# Tuning a minibinder against a SIMPL domain-containing protein

The target is a SIMPL domain-containing protein from Herpotrichiellaceae.

Target sequence, possibly a single domain of the protein: MTLNAAAAPKPPTVIHIEGRAKVRTVAERAALDIHVLDTGYDKDLASKNVITAVNTLQSRLDSLVSRLENGDISPASPITFYSIASLSISTRDDYDNEGNRPDPDKKLHTASSTIDVHFRDFTLLGDMVVRLSAMDYVGLRGVTWQLTDAKQAWLDEEVRLQALKHAIERAEAYARIISRERVTCVKIEDSSEFWPSGQMMQTARQVASVEAFGVGAGIQFEPGNIEVRGTVSVEFHAE

Starting minibinder: MSSERAEELLREFERLHLRYSRELDPDTRSVLNFALFLANYAVENGADEEIEEEVAYFERLVRRKIRAFLRRRRRR

Co-folded model of the target and the binder:
């Protein structure tokens, strides 16, 4: 038997592509961040003012949710989730803008809490924002538009498949330009650690700019568009 | 944003709160309250770019609303 030193086949051109895709959809939920805060020289008064406002909000939220027999909030509830942070108290020396102490015997005390509320009913969200604007000690950061977990999971998978299709189309285009006839996908790296989900976040500016909407008038929220992004890293051989 | 700048803003908002909070209209009060929250957050945790932009926005908004409030009070 004779071993031949035949000419080696021409090696394939290696093409590396990061495929990308994005999908846009309408938000299914809204998250409202509510901040309750008071600052003053009387620690007990600051604490009482915040606790009173939080208890008022909690009572109202409880009246608005629909609960199952086991006490959980129903998935069909107009408010699907809320949480209330523990009261936070901080104390510091009081300084004016020049770094002087207006009264060295007094300290400033800040009491604060945060409330996160998830809405399914955006008309109720608008009514809540108007009501909160009238409450003492309450500030609003803004509204974050969200998808349900199920929709997010479905779109994450869909967008990854679209990203792969994009990479294949580009590799085929490059192969044609360099006069290669066949493209073989030899490696796919799923970038699941790259967080491809994007959410359109409304800032406190949008809610705080409600001056044109909130004074003397209701607020109508239109759900934002949410952009879900995906990438895949793909290696092809063109021959 | 420097820690010193965040502390300056916090002091300014605290003075406005202590002096005017009970007299302010609800909208202006809500804006000032959130500005206080942002300034406190920035002092305690530092500020990334998003927090810096929001603090700057709310600084301008608070000044505009307080100025409008003071004009209305003077006309009474």
């Amino acid at each position: 038997m004779t071993l031949n030193a035949a000419a080696a086949p021409k090696p394939p051109t290696v093409i590396h592509i990061e495929g990308r895709a994005k999908v846009r959809t309408v938000a299914e939920r809204a998250a409202l961040d509510i901040h309750v805060l008071d600052t003053g020289y009387d620690k007990d008064l600051a604490s009482k003012n915040v606790i009173t406002a939080v208890n008022t909000l909690q009572s109202r939220l409880d009246s608005l949710v629909s609960r199952l027999e086991n006490g959980d909030i129903s998935p069909a509830s107009p408010i699907t989730f809320y949480s209330i942070a523990s009261l936070s108290i901080s104390t510091r020396d009081d300084y004016d803008n020049e770094g002087n102490r207006p009264d060295p015997d007094k300290k400033l005390h800040t009491a604060s809490s945060t409330i996160d509320v998830h809405f399914r009913d955006f008309t109720l969200l608008g009514d809540m924002v108007v009501r909160l604007s009238a409450m003492d000690y309450v500030g609003l950061r803004g509204v974050t538009w969200q998808l349900t977990d199920a929709k997010q999971a479905w779109l994450d998978e869909e967008v990854r498949l679209q990203a792969l299709k994009h990479a294949i189309e580009r590799a085929e285009a490059y192969a044609r330009i360099i006069s290669r006839e066949r493209v073989t996908c030899v490696k796919i790296e799923d970038s699941s650690e790259f967080w491809p989900s994007g959410q359109m976040m409304q800032t406190a500016r949008q809610v705080a700019s409600v001056e044109a909407f909130g004074v003397g008038a209701g607020i109508q929220f239109e759900p934002g568009n949410i952009e879900v992004r995906g990438t895949v890293s793909v290696e092809f051989h063109a021959e | 944003m420097s820690s010193e700048r965040a502390e300056e803003l916090l002091r300014e908002f605290e003075r406005l709160h202590l002096r005017y909070s009970r007299e302010l209209d609800p909208d202006t009060r809500s804006v000032l309250n959130f500005a206080l929250f942002l300034a406190n957050y920035a002092v305690e945790n530092g500020a990334d770019e998003e927090i810096e932009e929001e603090v700057a926005y709310f600084e301008r908004l608070v000044r505009r609303k307080i100025r409008a409030f003071l004009r209305r009070r003077r006309r009474r």

All structures and effects on binding described here come from computational prediction, not from measurements in a laboratory.

## Positions across the binder's helices

The first mutant changes P to S at position 26, in the binder's helix 2. Its parent, the starting design, has no reliable placement on the target, so P26 has no identifiable partner. The mutant ranks lower and is set aside. It cannot be placed reliably either, which leaves no contacts to explain the result.

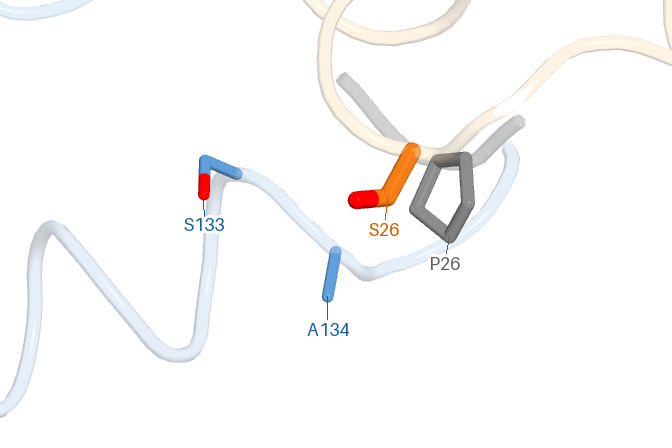
P to S at position 26 near target S133 and A134, with the old side chain in gray, the new one in orange and target residues in blue. Only one of the repeated predictions is pictured each time, with dashes for its possible hydrogen bonds; some don't hold up in repeat predictions, and the text doesn't count them.

The next mutant combines L to R at position 36, in helix 2, with K to S at position 65, in helix 3. Neither original residue has contacts that can be trusted. Computed binding goes down, and the parent stays. With the pose still uncertain, the effects of losing a hydrophobic side chain and relocating a positive charge cannot be separated.

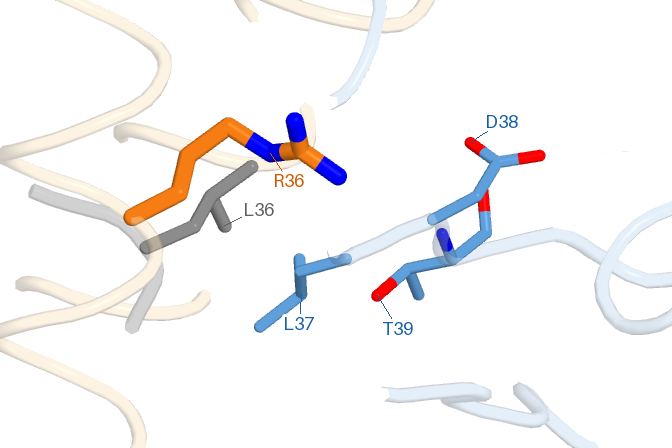
L to R at position 36, with target L37, D38 and T39.

Within helix 2, S to A at position 30 is paired with N to E at position 40, again without known partners. The pair is expected to hurt and is dropped. It removes a hydroxyl and turns a neutral amide into an acid, but no dependable complex emerges to show whether either matters.

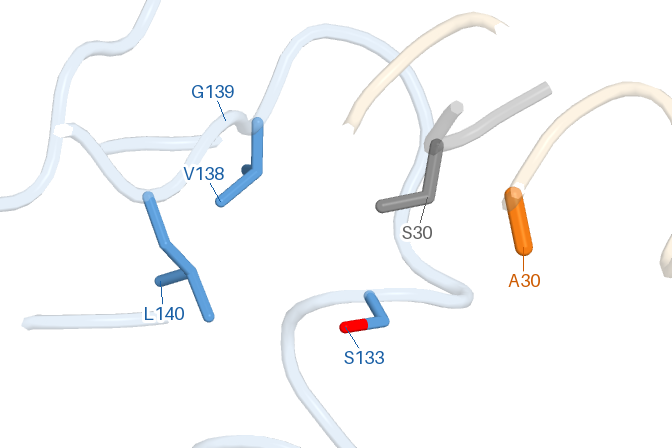
S to A at position 30, with target S133, V138, G139 and L140.

L to S at position 10, in helix 1, comes with R to G at position 64, in helix 3. What the old residues touch is likewise unresolved. The result is a predicted loss, so the starting design remains the parent. Serine and glycine favor helices less than the residues they replace, which may contribute, though the mutant's placement is too doubtful to interpret.

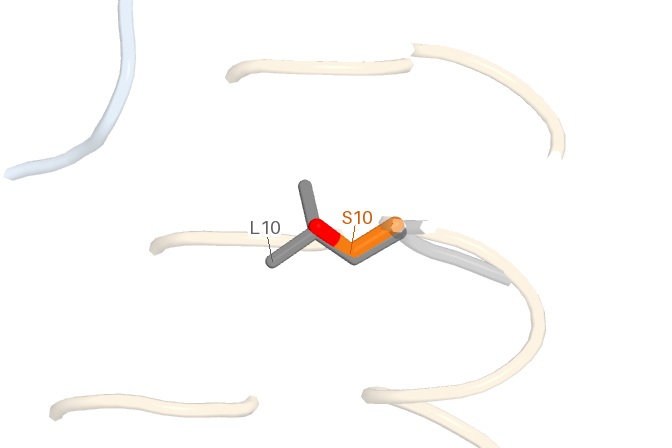
L to S at position 10, with the old binder overlaid on the new pose and no target residue near enough to draw.

## The target surface around T39 and D136

Next comes H to Y at position 17, in helix 1, where the histidine has no assignable contact. This mutant ranks far higher and becomes the parent. The binder now takes a defined position, with Y17 hydrogen bonding to target D38 and resting against target T39. Tyrosine reaches farther than histidine and offers both a ring for packing and a hydroxyl that can donate to an acid. That combination plausibly anchors the binder.

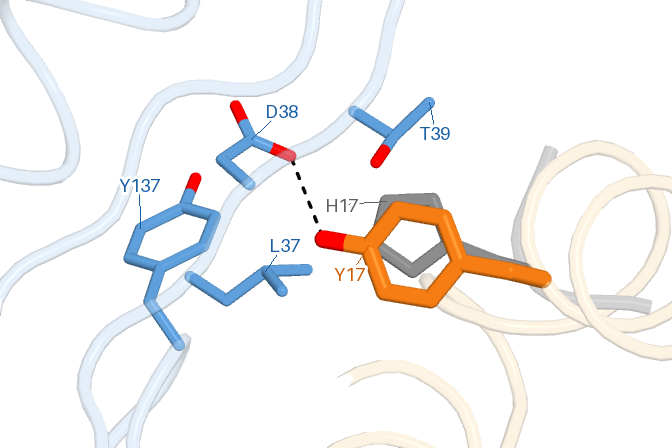
H to Y at position 17, with target L37, D38, T39 and Y137.

In this parent, binder L36 lies against target L37. Changing L to M at position 36 is predicted to be severely damaging, and leucine stays. The mutant no longer settles convincingly on the target. Methionine is also hydrophobic, but it is unbranched and more flexible, so this contact may depend on leucine's particular shape.

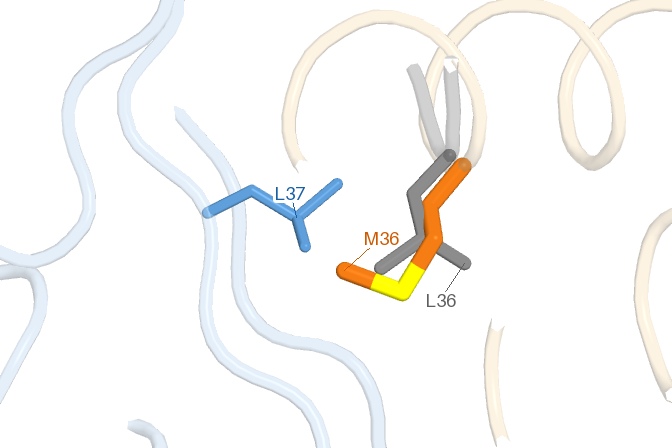
L to M at position 36, beside target L37.

S to R at position 21 replaces a helix 1 serine that makes no consistent contact with the target. Computed binding goes up, and R21 is carried forward. The arginine forms a salt bridge with target D136 and lies against target Y137, probably because it has the reach and charge that serine lacks. Helix 3 also changes partners: binder E54 gains a salt bridge to target R141, while binder E50 and I51 lose contact with target M201. The benefit may therefore extend beyond the mutated site.

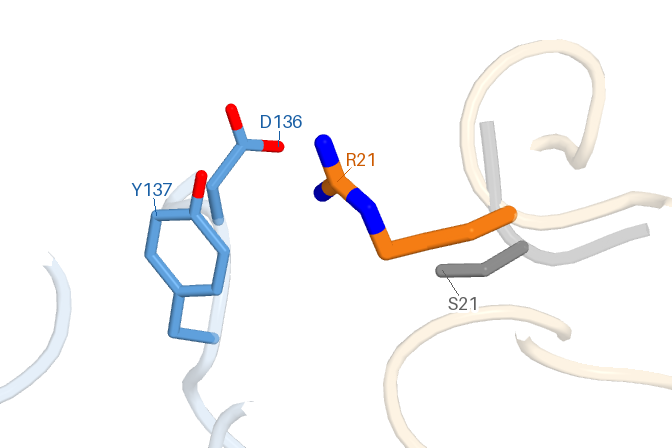
S to R at position 21, with target D136 and Y137.

Target D136 also forms a salt bridge with binder R29, in helix 2. The mutant with R to L at position 29 ranks lower and is not kept. Leucine only grazes D136, and a new hydrogen bond from binder S30 to the backbone of target V138 apparently fails to compensate. A nonpolar side chain is likely a poor substitute beside this acid.

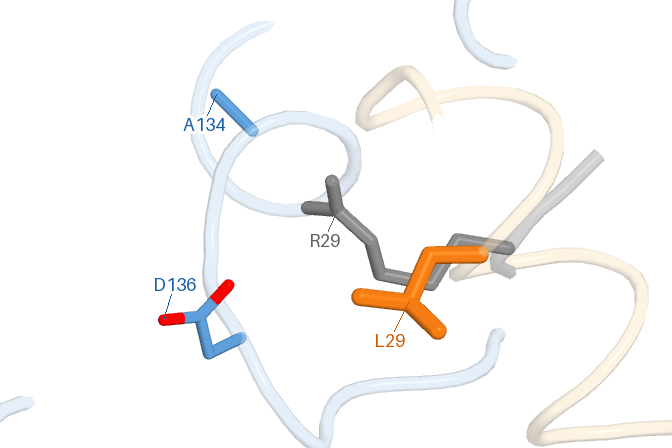
R to L at position 29, with target A134 and D136.

## The charged contacts of helices 1 and 3

In helix 3, E to T at position 54 is combined with F to W at position 58. E54 pairs with target R141, whereas F58 has no regular target partner. A large predicted loss follows, leaving the parent unchanged. The binder's placement becomes uncertain. Removal of the salt bridge is a reasonable suspect, since threonine is short and neutral, but this mutant cannot distinguish that from the effect of the larger ring.

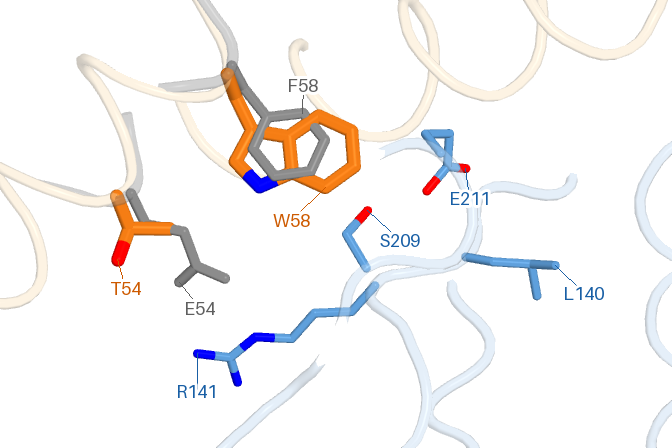
E to T at position 54 and F to W at position 58, overlaid on the parent's pose near target L140, R141, S209 and E211.

Another mutant carries R to G at position 21 and E to S at position 50. R21 engages target D136 and Y137, while E50, in helix 3, has no lasting contact. Together the mutations are expected to hurt, and neither is retained. Neither new residue holds on to the target. Losing the arginine's interactions seems the simplest explanation, although glycine could also loosen helix 1 and S50 may play a part.

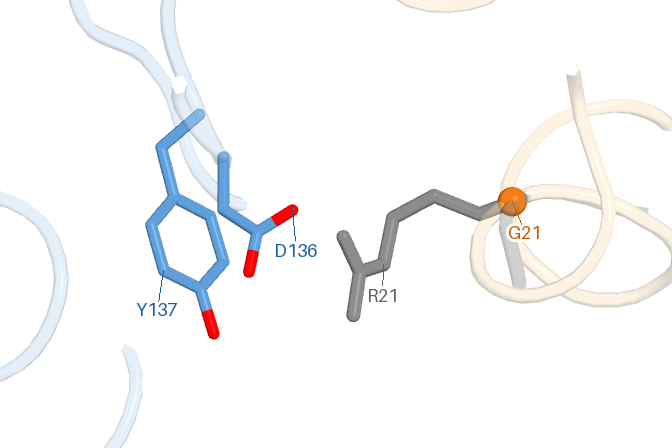
R to G at position 21, with target D136 and Y137.

E to Q at position 14, in helix 1, accompanies E to Y at position 54. In the parent, E14 forms a salt bridge with target R92 and touches target L108, and E54 pairs with target R141. Computed binding falls steeply, so both glutamates stay. The mutant has no trustworthy pose. Each mutation removes a negative charge facing a target arginine, a likely cause, although their shares are unknown.

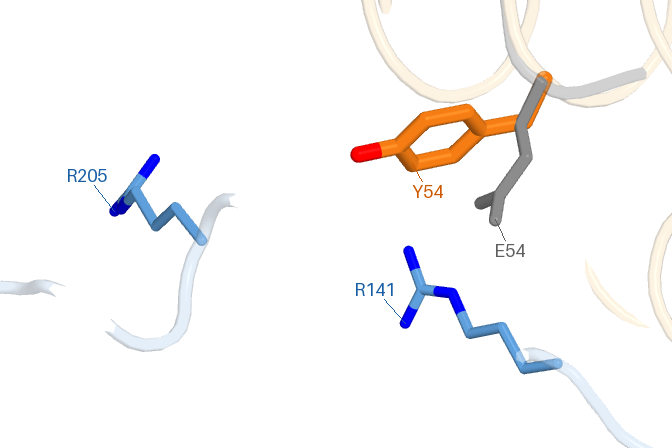
E to Y at position 54, overlaid on the parent's pose near target R141 and R205.

Along helix 1, L to F at position 10 is tried with R to I at position 15. L10 leans on target R92, and R15 forms a salt bridge with target D94. This mutant ranks far lower and is discarded. It also loses its defined placement. Isoleucine cannot replace the charge pair, and phenylalanine may fit poorly against R92; either or both could be responsible.

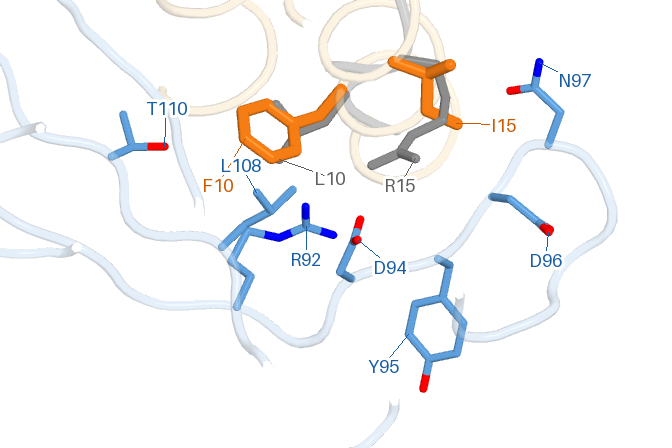
L to F at position 10 and R to I at position 15, overlaid on the parent's pose near target R92, D94, Y95, D96 and L108.

E to Q at position 50 neutralizes a helix 3 residue with no persistent target contact. The mutation is predicted to be tolerated, with essentially no change, and the parent keeps E50. Q50 just brushes target R141, and a backbone hydrogen bond appears between binder E12 and target N97. The charge at position 50 seems to matter little, as might be expected of an acid with no steady partner.

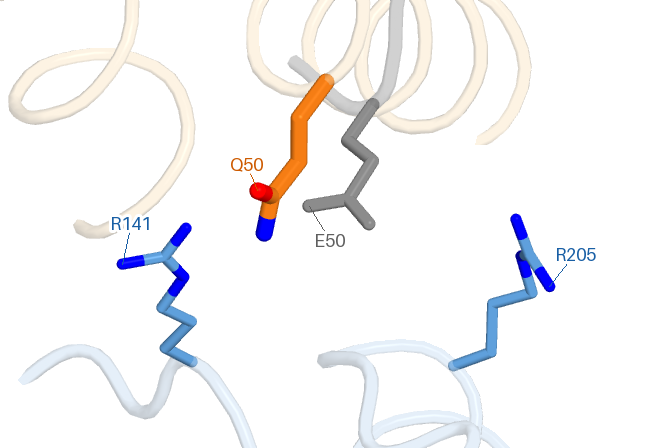
E to Q at position 50, with target R141 and R205.

L to N at position 10 alters only the leucine that rests on target R92. It is expected to hurt greatly, and L10 is retained. Asparagine scarcely reaches R92, and binder E14 loses its packing against target L108. Arginine has a hydrocarbon stem beneath its charged tip, so a nonpolar neighbor can suit it. Leucine may supply such a surface while helping to position the next turn of the helix.

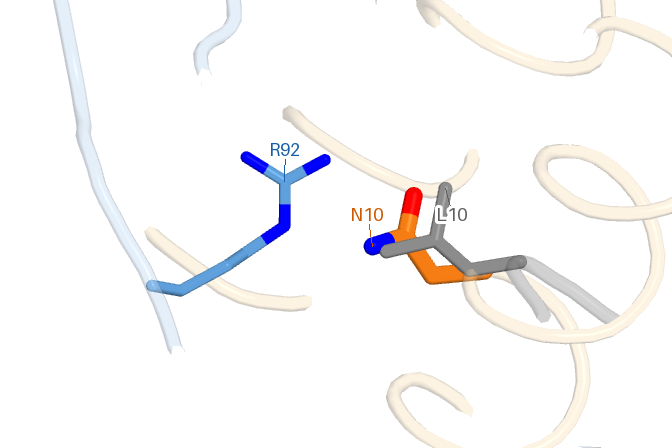
L to N at position 10, beside target R92.

R to E at position 21 reverses the charge of the residue contacting target D136 and Y137. Computed binding goes down, and the arginine stays. E21 finds no stable partner, perhaps because D136 repels it. Serine, glycine and glutamate all lack arginine's contacts here, supporting the inference that this site favors a long, positive side chain.

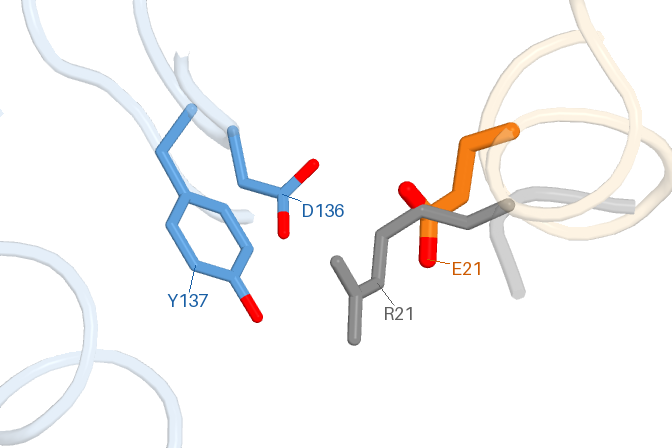
R to E at position 21, with target D136 and Y137.

## The target strands carrying L37 and G139

F to W at position 37, in helix 2, is combined with F to W at position 58, in helix 3. Binder F37 sits against target H35, while F58 makes no sustained contact. The pair is predicted to be advantageous, and this mutant becomes the parent. W37 touches target L37 as well as H35, W58 packs against target R141, and binder S30 gains a hydrogen bond to the backbone of target V138.

The broader rings probably cover more of the target's surface, but neither can be credited alone. W58 also occurs in the much lower-ranking mutant with T54. Its presence here points toward position 54 as the cause of that predicted loss, without proving it.

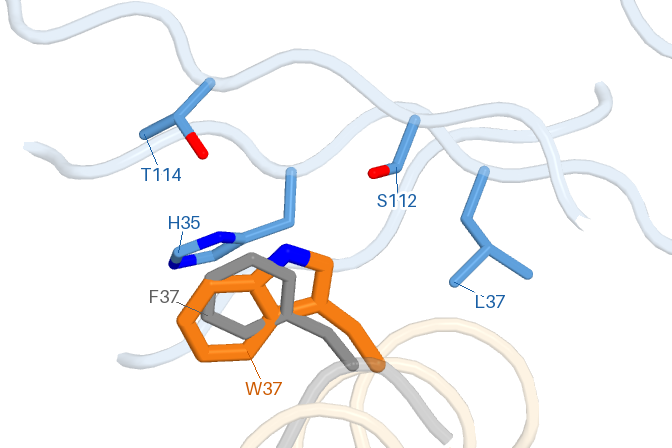
F to W at position 37, with target H35, L37, S112 and T114.

S to N at position 30 lengthens the helix 2 residue now bonded to the backbone of target V138. Computed binding is about level, so the parent keeps its serine. N30 preserves that bond, adds a hydrogen bond to the backbone of target L140 and touches target G139. The extra contacts do not explain the unchanged ranking; possibly the cost of taking the amide out of water offsets them.

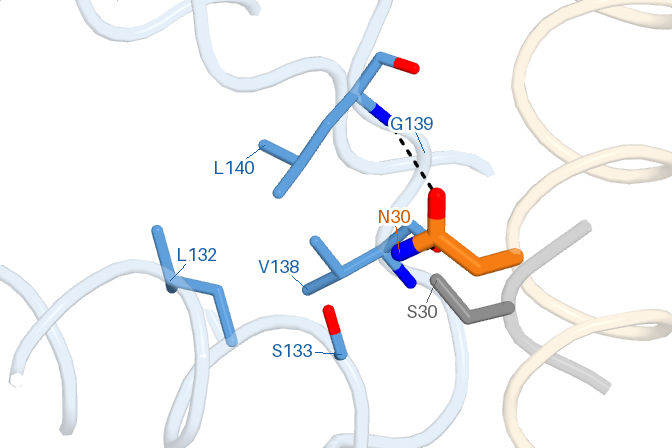
S to N at position 30, with target S133, V138, G139 and L140.

L to F at position 36 puts an aromatic ring where the binder's leucine meets target L37. The outcome is a large predicted loss, and the parent stands. F36 contacts target L37 and T39, binder W37 reaches target T114, and binder R15 hydrogen bonds to the backbone of target Y95. However, binder L18 and R21 lose their packing against target Y41 and Y137, respectively, and binder S30 switches its hydrogen bond from the backbone of target V138 to that of L140. The bulkier ring may shift the binder, gaining local contact at the expense of helix 1.

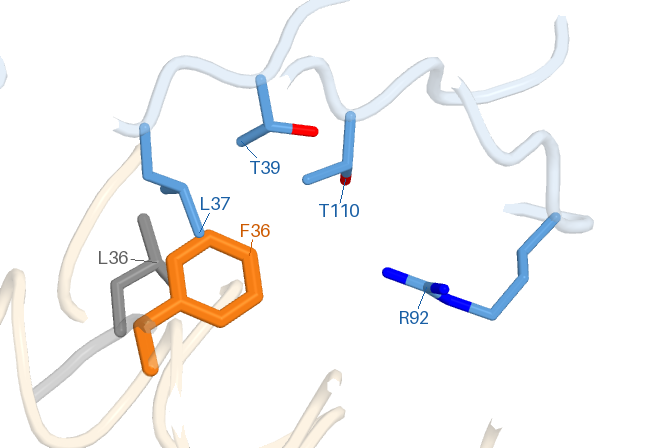
L to F at position 36, with target L37, T39, R92 and T110.

## The interface as a whole

The best design overall has this sequence: MSSERAEELLREFERLYLRYRRELDPDTRSVLNFALWLANYAVENGADEEIEEEVAYWERLVRRKIRAFLRRRRRR

It carries H to Y at position 17, S to R at position 21, and F to W at positions 37 and 58. It ranks far higher than the starting design, and its interface is predicted with confidence.

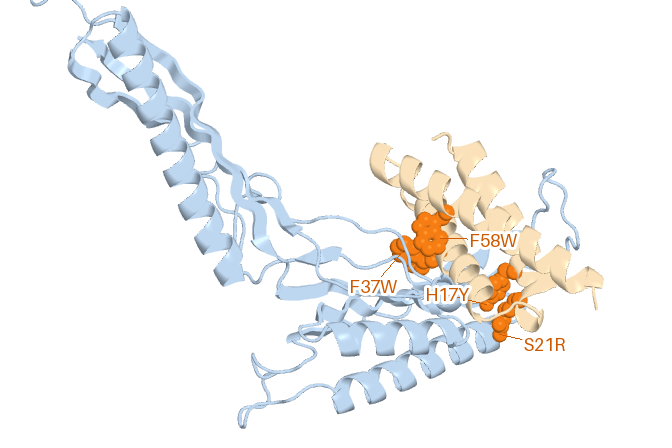
The final complex, with the target in pale blue, the binder in pale orange and side chains that differ from the start as orange spheres.

On helix 1, the predictions favor tyrosine at position 17, where it meets target D38 and T39 and gives the largest predicted gain. They also favor leucine at position 10 against target R92. Around these, the preferred binder answers the target's charges: R21 and R29 pair with target D136, R15 with target D94, E14 with target R92, and E54 with target R141. Single mutations support the arginines at 21 and 29, while the evidence for the other pairs comes from double mutants and is less certain.

Against the target's strands, the predictions favor leucine at position 36 and, as a pair, tryptophans at 37 and 58, the latter reaching the adjoining loop at target R141. Position 30 accepts serine or asparagine, both small and polar enough to bond with the target's backbone. The modelled interface also uses binder L18 and F34 for packing and binder N33 and N40 for hydrogen bonds, though no single mutation tests them.

The changes to avoid, according to the predictions, are removing or reversing paired charges, making position 10 small and polar, and replacing L36 with methionine or phenylalanine. Even a hydrophobic substitution that adds contacts can lower computed binding sharply, so each side chain should be judged by how well the whole interface fits around it.